The target was a cyanobacterial toxin of the RelE/ParE family, from a type II toxin-antitoxin system. Its sequence, possibly just one domain of the protein, was: MTHRILITPLANQDIDAHVNYLRVYNEKAAFRLFDAIRLTLTQIAKIPKIGVSYPLQNSRLAGLRKWPVKDFSNYIIFYLEKPEQIEVVRILHGARDVRFVLENDSSLD

The binder was a nanobody of 125 residues, which started as: QVQLQESGGGLVQAGGSLRLSCAASGRLFRLYDMGWFRKAPGKEREFVAAIDHDGDSTYYADSVKGRFAFSRDNAKNTVYLQMNSLKPEDTAVYYCVAIMIFDFDNPEGVAYTYWGQGTQVTVSS

Predicted starting complex, target first:
Amino acid sequence: MTHRILITPLANQDIDAHVNYLRVYNEKAAFRLFDAIRLTLTQIAKIPKIGVSYPLQNSRLAGLRKWPVKDFSNYIIFYLEKPEQIEVVRILHGARDVRFVLENDSSLD
Amino acid sequence: QVQLQESGGGLVQAGGSLRLSCAASGRLFRLYDMGWFRKAPGKEREFVAAIDHDGDSTYYADSVKGRFAFSRDNAKNTVYLQMNSLKPEDTAVYYCVAIMIFDFDNPEGVAYTYWGQGTQVTVSS
């Protein structure tokens, strides 16, 4: 059974920013990143528990999981499993202070 | 970021035609598949049509197949829904949608990322 996928506004902004940034240097890689995100989200929808638990003090993100984008492992999808739904909270580059970003995240507000 | 603006709605007599347009902003428009949904009073939102990012494949709800034609012009960042042989049952607010993940077998189970504001189509008998 496939869960529905909800991409939060901030997660959409993350995707746009990553792909646009990479386009400046390598347009083909940027388009492959977009497709890889699409494919990885499809995998998560089929196997919601595939991501590794990523506990935070931010109670709004209780149960958060992380999973790397296929073939672009520096990009990490952070998501919540809900009944019949996957909520994509953020998609962040691993070089960032992802814990700080997520502890202050308002994607679900 | 993609912003979507629908236009072309209005009042039309049964059997008539309308062409809806959806203008998109943003550098990544051509990467997205696009769709149309509609919402009639007292009904749940209904899938109408989808088109892949290249414009090569189109998909239609059974209720509109053969009457509606979906097209896109990536050079103009615009998609079009040509609606022919309109019926009173087609009366609804029509929404343009950018699609991240489209499941041909279950259109309601896909990821829709950006929605337009909607345009009203009213078909009088």

The site on the target spanned an N-terminal strand, including Arg4, Ile5 and Ile7, and helical surfaces running from Asn12 to Arg23 and from Phe31 to Thr42. The nanobody met it mainly through its CDR1 and CDR3 loops. Residues are numbered sequentially along each chain, not by an antibody scheme.

All structures and binding outcomes here were computed predictions, and none was measured in an experiment. Each mutant carried substitutions in the binder and was compared with the template, meaning the best design up to that point.

## Mutant 1: position 32

The first substitution was tyrosine 32 to arginine, in CDR1. The tyrosine hydrogen-bonded to the target's Asp16 and lay against its Phe34. The change was expected to hurt, and the starting design remained the template. The mutant could not be placed reliably on the target. Arginine can pair with aspartate, but it was probably a poor replacement for a rigid ring serving both a polar and an aromatic neighbour.

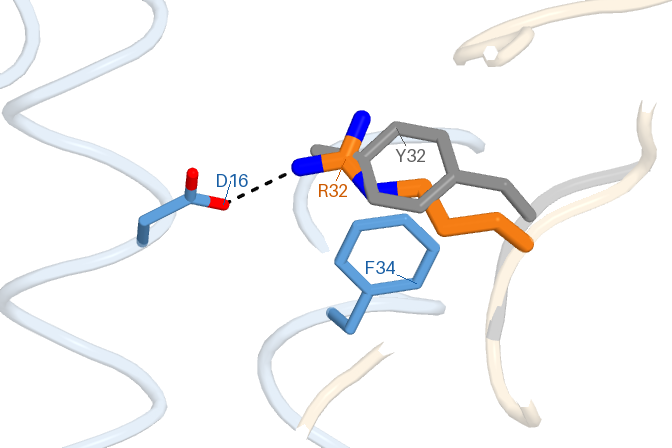
Tyrosine 32 to arginine beside the target's Asp16 and Phe34, with the old side chain gray, the new one orange and target residues blue. The close-ups each come from a single predicted structure, whose polar contacts are dashed; only those that persist from model to model count as bonds in the text.

## Mutant 2: position 108

In CDR3, where the binder's backbone hydrogen-bonded to the target's Arg4, glutamate 108 was changed to aspartate. This was predicted to be neutral and was not adopted. Asp108 kept the bond, as one might anticipate when a contact uses the main chain and only the side chain is shortened.

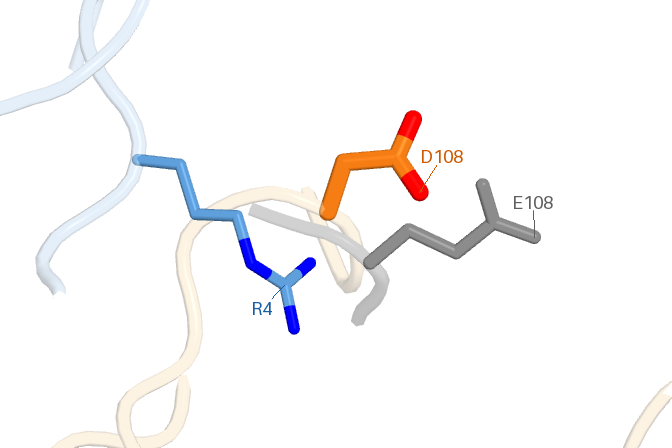
Glutamate 108 to aspartate, with the target's Arg4.

## Mutant 3: positions 30 and 113

This mutant combined arginine 30 to serine with threonine 113 to aspartate. The arginine rested on the target's Phe31, close to the like charge of its Arg23, while the threonine touched its Asn12. The result was a large predicted loss, and both were discarded. No dependable binding geometry emerged, so neither substitution could be singled out as the cause.

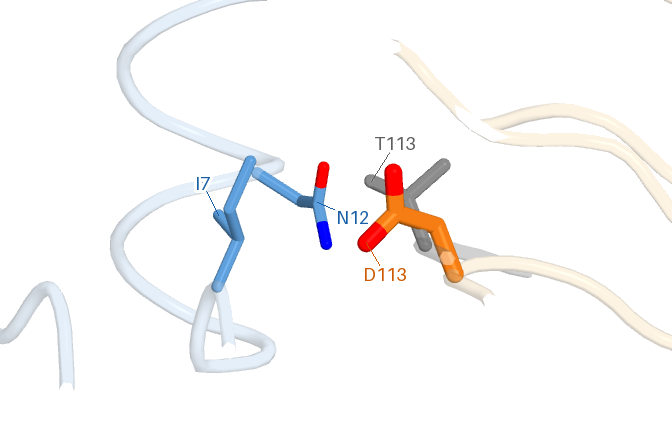
Threonine 113 to aspartate, with the target's Ile7 and Asn12.

## Mutant 4: position 28

Next came leucine 28 to threonine, at a CDR1 residue lying across the target's Asp16, Val19 and Asn20. Predicted binding hardly changed, so the template stood. Thr28 stayed against Val19 and hydrogen-bonded to Asp16. The binder's Arg27 took over contact with Asn20, while its Gln1 lost a backbone bond to Asp16. The exchanges apparently balanced out.

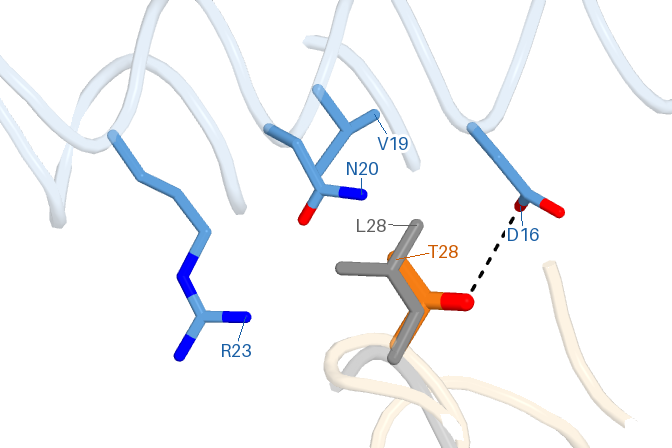
Leucine 28 to threonine, with the target's Asp16, Val19, Asn20 and Arg23.

## Mutant 5: position 32

The substitution tyrosine 32 to lysine replaced the residue bridging the target's Asp16 and Phe34. It was predicted to be strongly deleterious and was dropped. The modelled complex was too uncertain to read. As with arginine, a flexible positive side chain seemed unable to stand in for the ring and its hydroxyl.

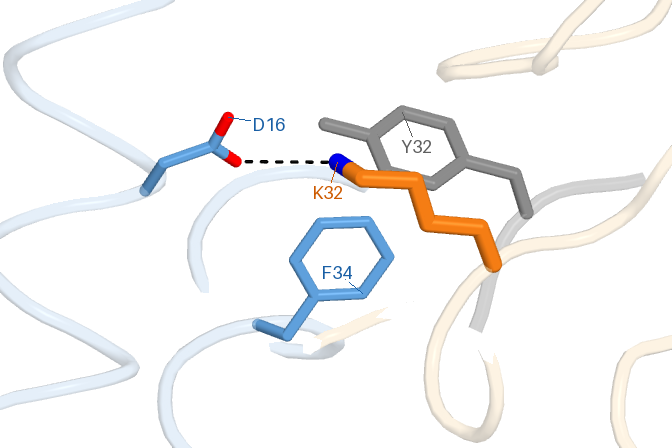
Tyrosine 32 to lysine, with the target's Asp16 and Phe34.

## Mutant 6: positions 28 and 100

Here leucine 28 to threonine was paired with methionine 100 to leucine. Leu28 covered the target's Asp16, Val19 and Asn20. Met100, in CDR3, sat among the target's Ile7, Phe34, Ile37 and Arg38, with a backbone hydrogen bond to Arg38. The pair gave a predicted gain and became the template.

Thr28 again bonded to Asp16, and Leu100 kept the methionine's contacts except Ile37. The binder's Tyr114 gained a bond to the backbone of the target's Asn12, and its Gln1 shifted from Asp16 to Gln13. The binder's Arg30 left Phe31, and its Leu31 lost a backbone bond to Arg38. Since Thr28 alone had been neutral, the less flexible leucine may have suited the hydrophobic patch better, but it was never tested alone and the gain could have needed both.

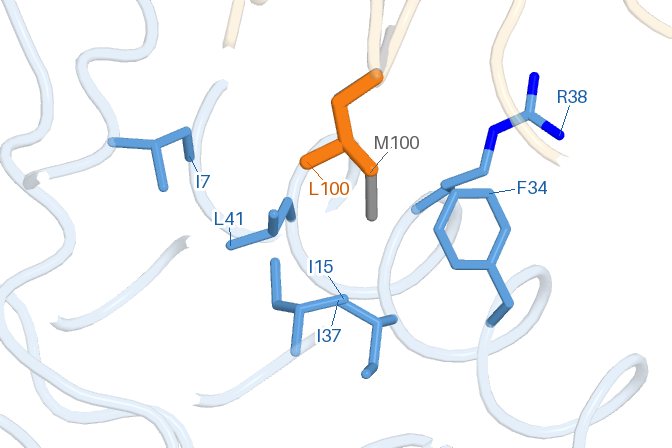
Methionine 100 to leucine, with target residues including Ile7, Phe34, Ile37 and Arg38.

## Mutant 7: positions 32 and 109

The substitutions were tyrosine 32 to asparagine and glycine 109 to arginine. The tyrosine still joined the target's Asp16 and Phe34, whereas the glycine only grazed its Ile5. Together they were expected to hurt badly, and neither was kept. The mutant had no trustworthy placement. Losing the ring was a plausible cause, given the earlier substitutions there, but this pair could not establish it.

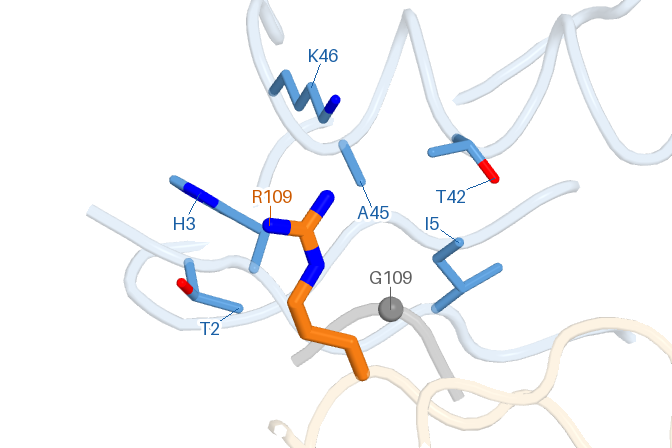
Glycine 109 to arginine, with target residues including Ile5, Thr42 and Lys46.

## Mutant 8: position 32

On the current template, tyrosine 32 to arginine again replaced the partner of the target's Asp16 and Phe34. A large predicted loss ruled it out. This time Arg32 could be seen forming a salt bridge with Asp16 and touching Phe34. The binder's Leu100 reached Ile15, but its Tyr114 lost the bond to the Asn12 backbone and its Gln1 left Gln13. Even a salt bridge apparently could not make up for the shape of the tyrosine.

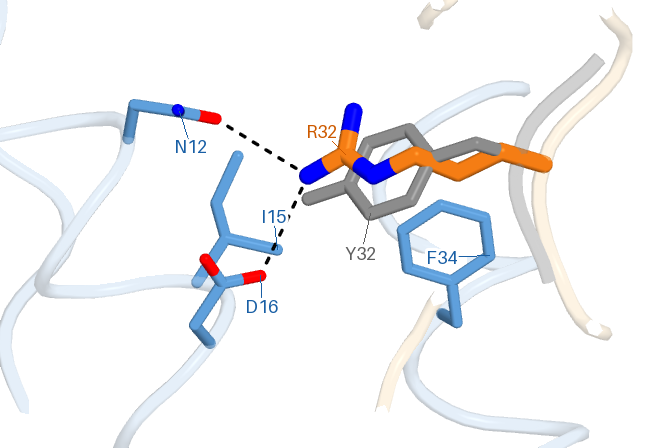
Tyrosine 32 to arginine, with the target's Asn12, Ile15, Asp16 and Phe34.

## Mutant 9: position 31

In CDR1, leucine 31 to isoleucine altered a residue nestled against the target's Phe31 and Phe34. The swap was predicted to be highly deleterious, and leucine stayed. Ile31 touched both rings and also Val19, and the binder's His53 reached Phe31. However, the binder's Leu100 and Tyr114 lost their hydrogen bonds involving Arg38 and the Asn12 backbone, respectively. Branching next to the main chain may have shifted how the loops sat.

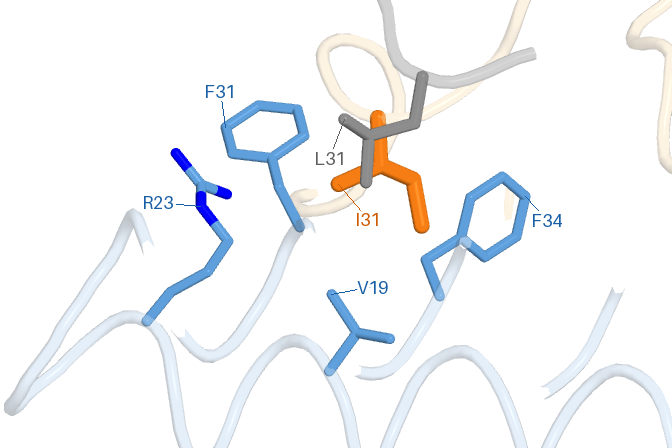
Leucine 31 to isoleucine, with the target's Val19, Arg23, Phe31 and Phe34.

## Mutant 10: position 100

The substitution leucine 100 to arginine fell at the residue seated on the target's Ile7, Phe34 and Arg38. It brought a severe predicted loss and was rejected. No credible complex resulted, probably because a long, charged side chain fitted poorly in a hydrophobic patch already bordered by an arginine.

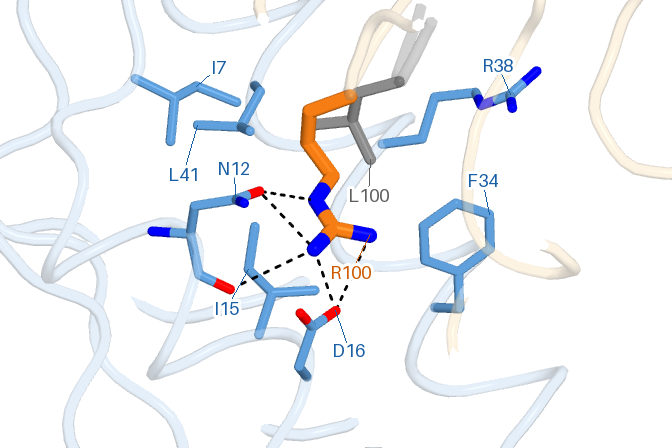
Leucine 100 to arginine, with target residues including Ile7, Phe34 and Arg38.

## Mutant 11: positions 31 and 108

This mutant joined leucine 31 to glycine with glutamate 108 to threonine. The leucine contacted the target's Phe31 and Phe34, and the glutamate by now only brushed its Thr2, His3 and Arg4. The combination was expected to hurt and was set aside. Gly31 made a backbone bond to Arg38 but left both rings, while Thr108 remained marginal. The binder's Leu100 and Tyr114 also rearranged their contacts. Lost hydrophobic contact at position 31 was the likelier cause, though it was not isolated.

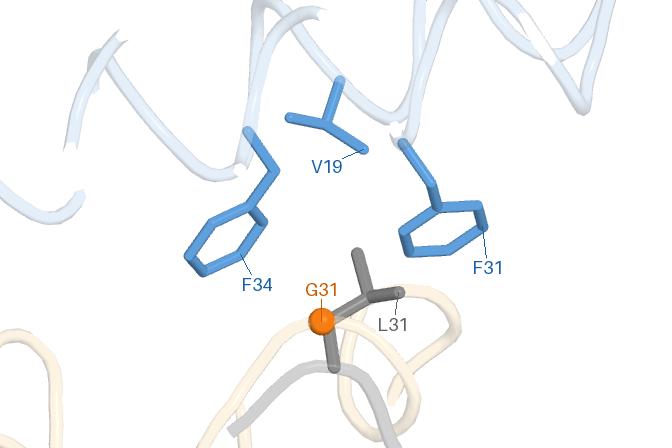
Leucine 31 to glycine, with the target's Val19, Phe31 and Phe34.

## Mutant 12: position 101

With isoleucine 101 to glycine, CDR3 gave up a side chain that leaned on the target's Arg38 and Leu41. The predicted loss was large, so the template was retained. Gly101 scarcely reached Arg38, and the neighbouring Leu100 lost its hold on both Ile7 and Arg38, although the binder's Ala111 picked up Ile7. The isoleucine probably both covered hydrophobic surface and steadied its neighbour.

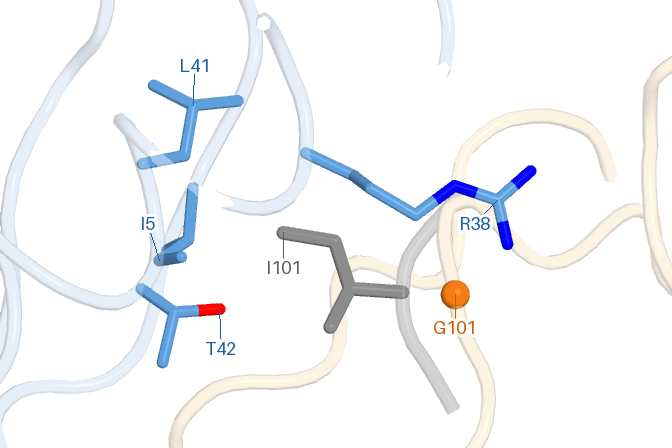
Isoleucine 101 to glycine, with the target's Ile5, Arg38, Leu41 and Thr42.

## Mutant 13: position 31

The residue facing the target's Phe31 and Phe34 was changed again, leucine 31 to valine. This was predicted to be deleterious and was not kept. Val31 touched both rings and Val19, while the binder's Arg27 and Thr28 reached Asn20 and its Arg30 reached Phe31. These added contacts did not explain the result. Valine shares isoleucine's early branch, suggesting that leucine's particular shape mattered.

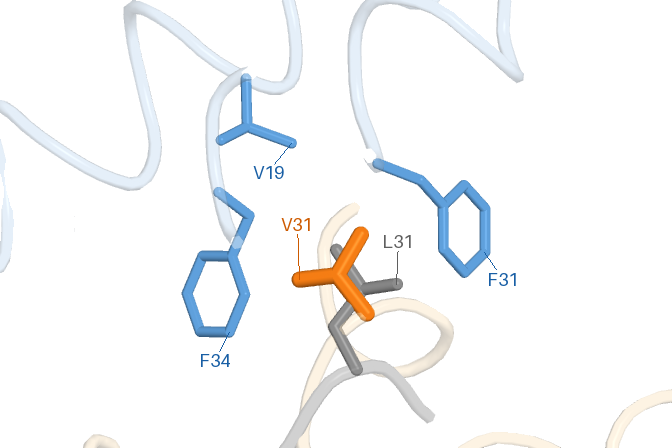
Leucine 31 to valine, with the target's Val19, Phe31 and Phe34.

## Mutant 14: position 28

The substitution threonine 28 to histidine replaced a residue that bonded to the target's Asp16 and touched its Val19. It was expected to hurt considerably, and threonine stayed. His28 was well connected, hydrogen-bonding to the target's Asp16 and Arg23 and touching Val19 and Asn20. Yet the binder's Tyr32 lost its bond to Asp16, and its Tyr114 lost the bond to the Asn12 backbone. The ring seemed to gain its contacts at the expense of more valuable ones.

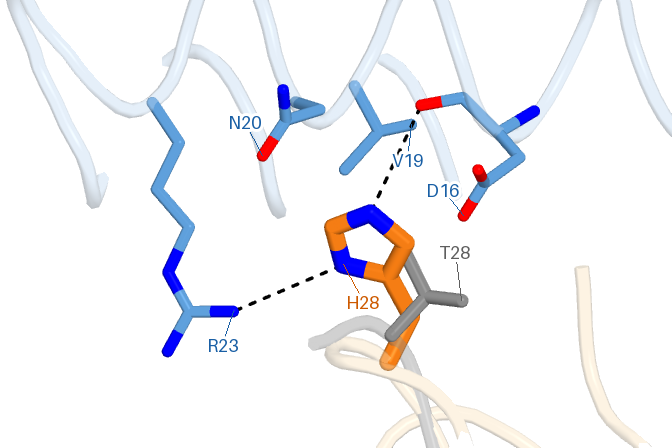
Threonine 28 to histidine, with the target's Asp16, Val19, Asn20 and Arg23.

## Mutant 15: position 108

Next, glutamate 108 to glycine removed a side chain lying loosely by the target's Thr2, His3 and Arg4. The effect was predicted to be neutral, leaving the template in place. Gly108 made no lasting contact, but the binder's Val110 settled against the target's Ile5 and formed a hydrogen bond between their backbones. The glutamate probably contributed little, or the new contact offset its removal.

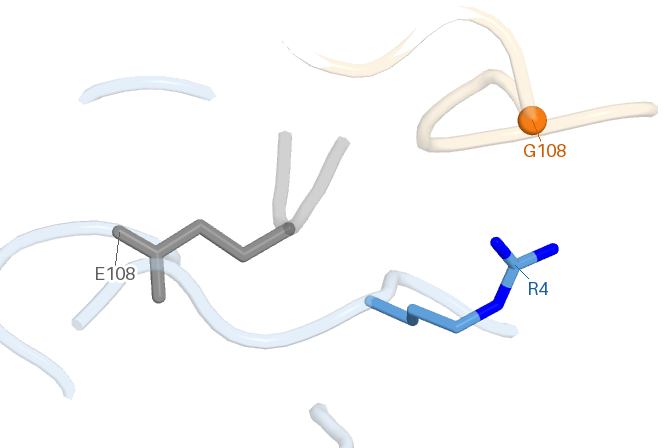
Glutamate 108 to glycine near the target's Arg4, with the old binder laid onto the new pose.

## Mutant 16: position 113

In CDR3, threonine 113 to serine altered a residue that pressed against the target's Asn12. The outcome was a large predicted gain, and this mutant became the template. Ser113 hydrogen-bonded to Asn12 through both its backbone and its side chain. Serine keeps the hydroxyl but lacks threonine's methyl group, which probably let it align with the asparagine's amide.

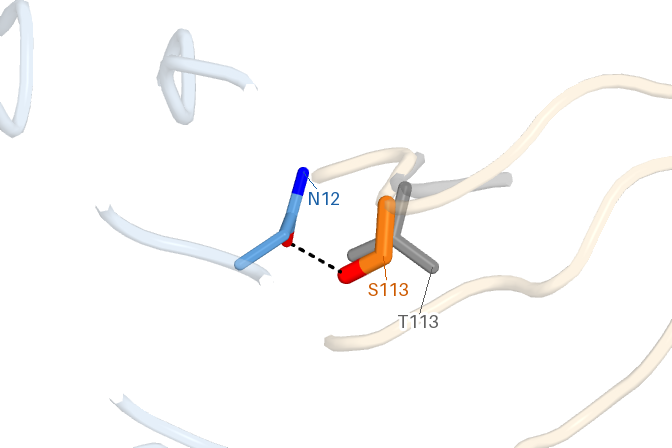
Threonine 113 to serine, with the target's Asn12.

## Mutant 17: position 109

This time glycine 109 to arginine was made alone, at a residue that skimmed the target's Met1 and Ile5. It produced no appreciable predicted change and was not carried forward. Arg109 lay near the like charge of the target's Lys46, apparently with little penalty. That tolerance pointed to Asn32 as the problem in mutant 7, although the templates differed.

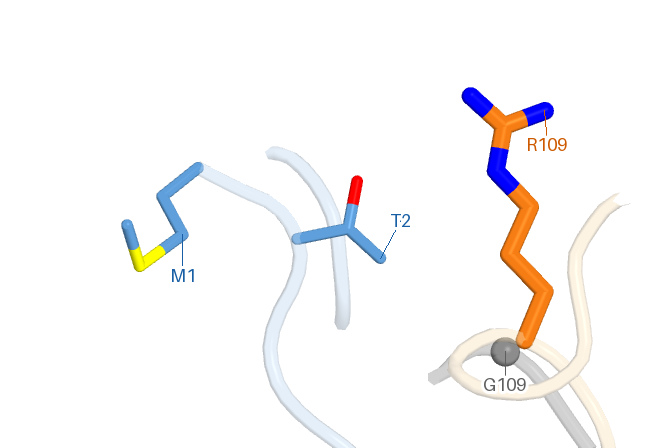
Glycine 109 to arginine, with the target's Met1 and Thr2.

## Mutant 18: position 112

The substitution tyrosine 112 to valine shrank a residue in only glancing contact with the target's Ile7 and Asn12. It was predicted to be neutral, and the template was unchanged. Val112 had no persistent partner, while the binder's Leu100 reached the target's Ile15. The ring seemed to add little to the interface.

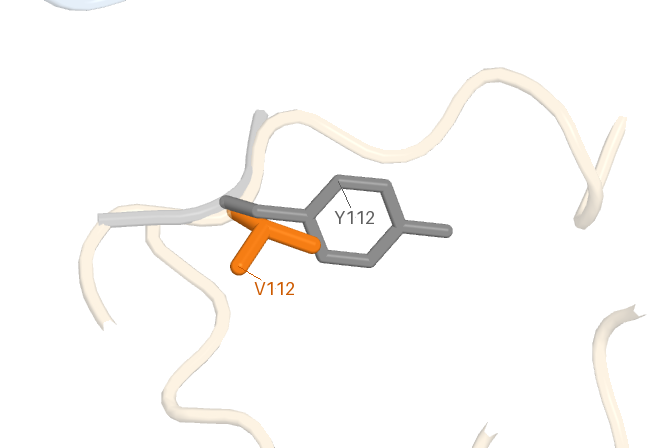
Tyrosine 112 to valine, with no target residue close enough to be drawn.

## Mutant 19: position 112

At the same residue, on the fringe of the target's Ile7 and Asn12, came tyrosine 112 to tryptophan. A large predicted loss followed, and tyrosine was kept. The binder could not be positioned with confidence, so contacts offered no explanation. Since valine was tolerated, the larger ring may have crowded the binder's own CDR3.

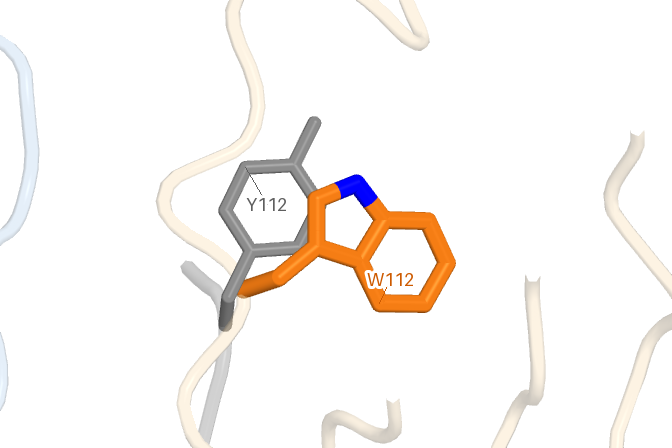
Tyrosine 112 to tryptophan, laid onto the earlier design's pose, with no target residue close enough to be drawn.

## What the target wanted

The best design was mutant 16, carrying leucine 28 to threonine, methionine 100 to leucine and threonine 113 to serine. Its interface was modelled with confidence, and it showed a large predicted gain over the start.

Its sequence was: QVQLQESGGGLVQAGGSLRLSCAASGRTFRLYDMGWFRKAPGKEREFVAAIDHDGDSTYYADSVKGRFAFSRDNAKNTVYLQMNSLKPEDTAVYYCVAILIFDFDNPEGVAYSYWGQGTQVTVSS

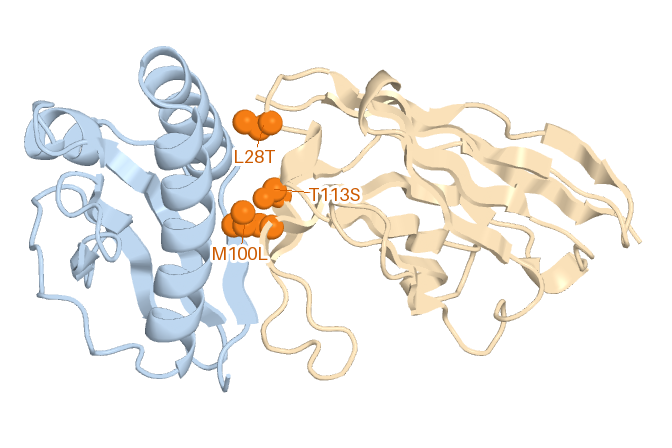
The final complex, with the target pale blue, the binder pale orange and the side chains that differ from the start as orange spheres.

The predictions favored a hydrophobic core of binder residues: leucine at 31 against the target's Phe31 and Phe34, leucine at 100 on its Ile7, Phe34 and Arg38, and isoleucine at 101 on its Arg38 and Leu41. Beside this core they favored hydrogen-bonding side chains, with tyrosine at 32 linking the target's Asp16 to Phe34, and serine at 113 engaging its Asn12. Threonine at 28 also bonded to Asp16, though alone it was no better than leucine. The binder's Tyr114 contacted both Asn12 and Asp16 but was never varied.

Binder positions 108 and 109 appeared tolerant, and 112 accepted a smaller residue. The predictions argued against positive charge at 32 or 100, isoleucine or valine at 31, glycine in the core, histidine at 28 and tryptophan at 112. They also argued against chasing extra contacts at one residue when these cost the hydrogen bonds of its neighbours.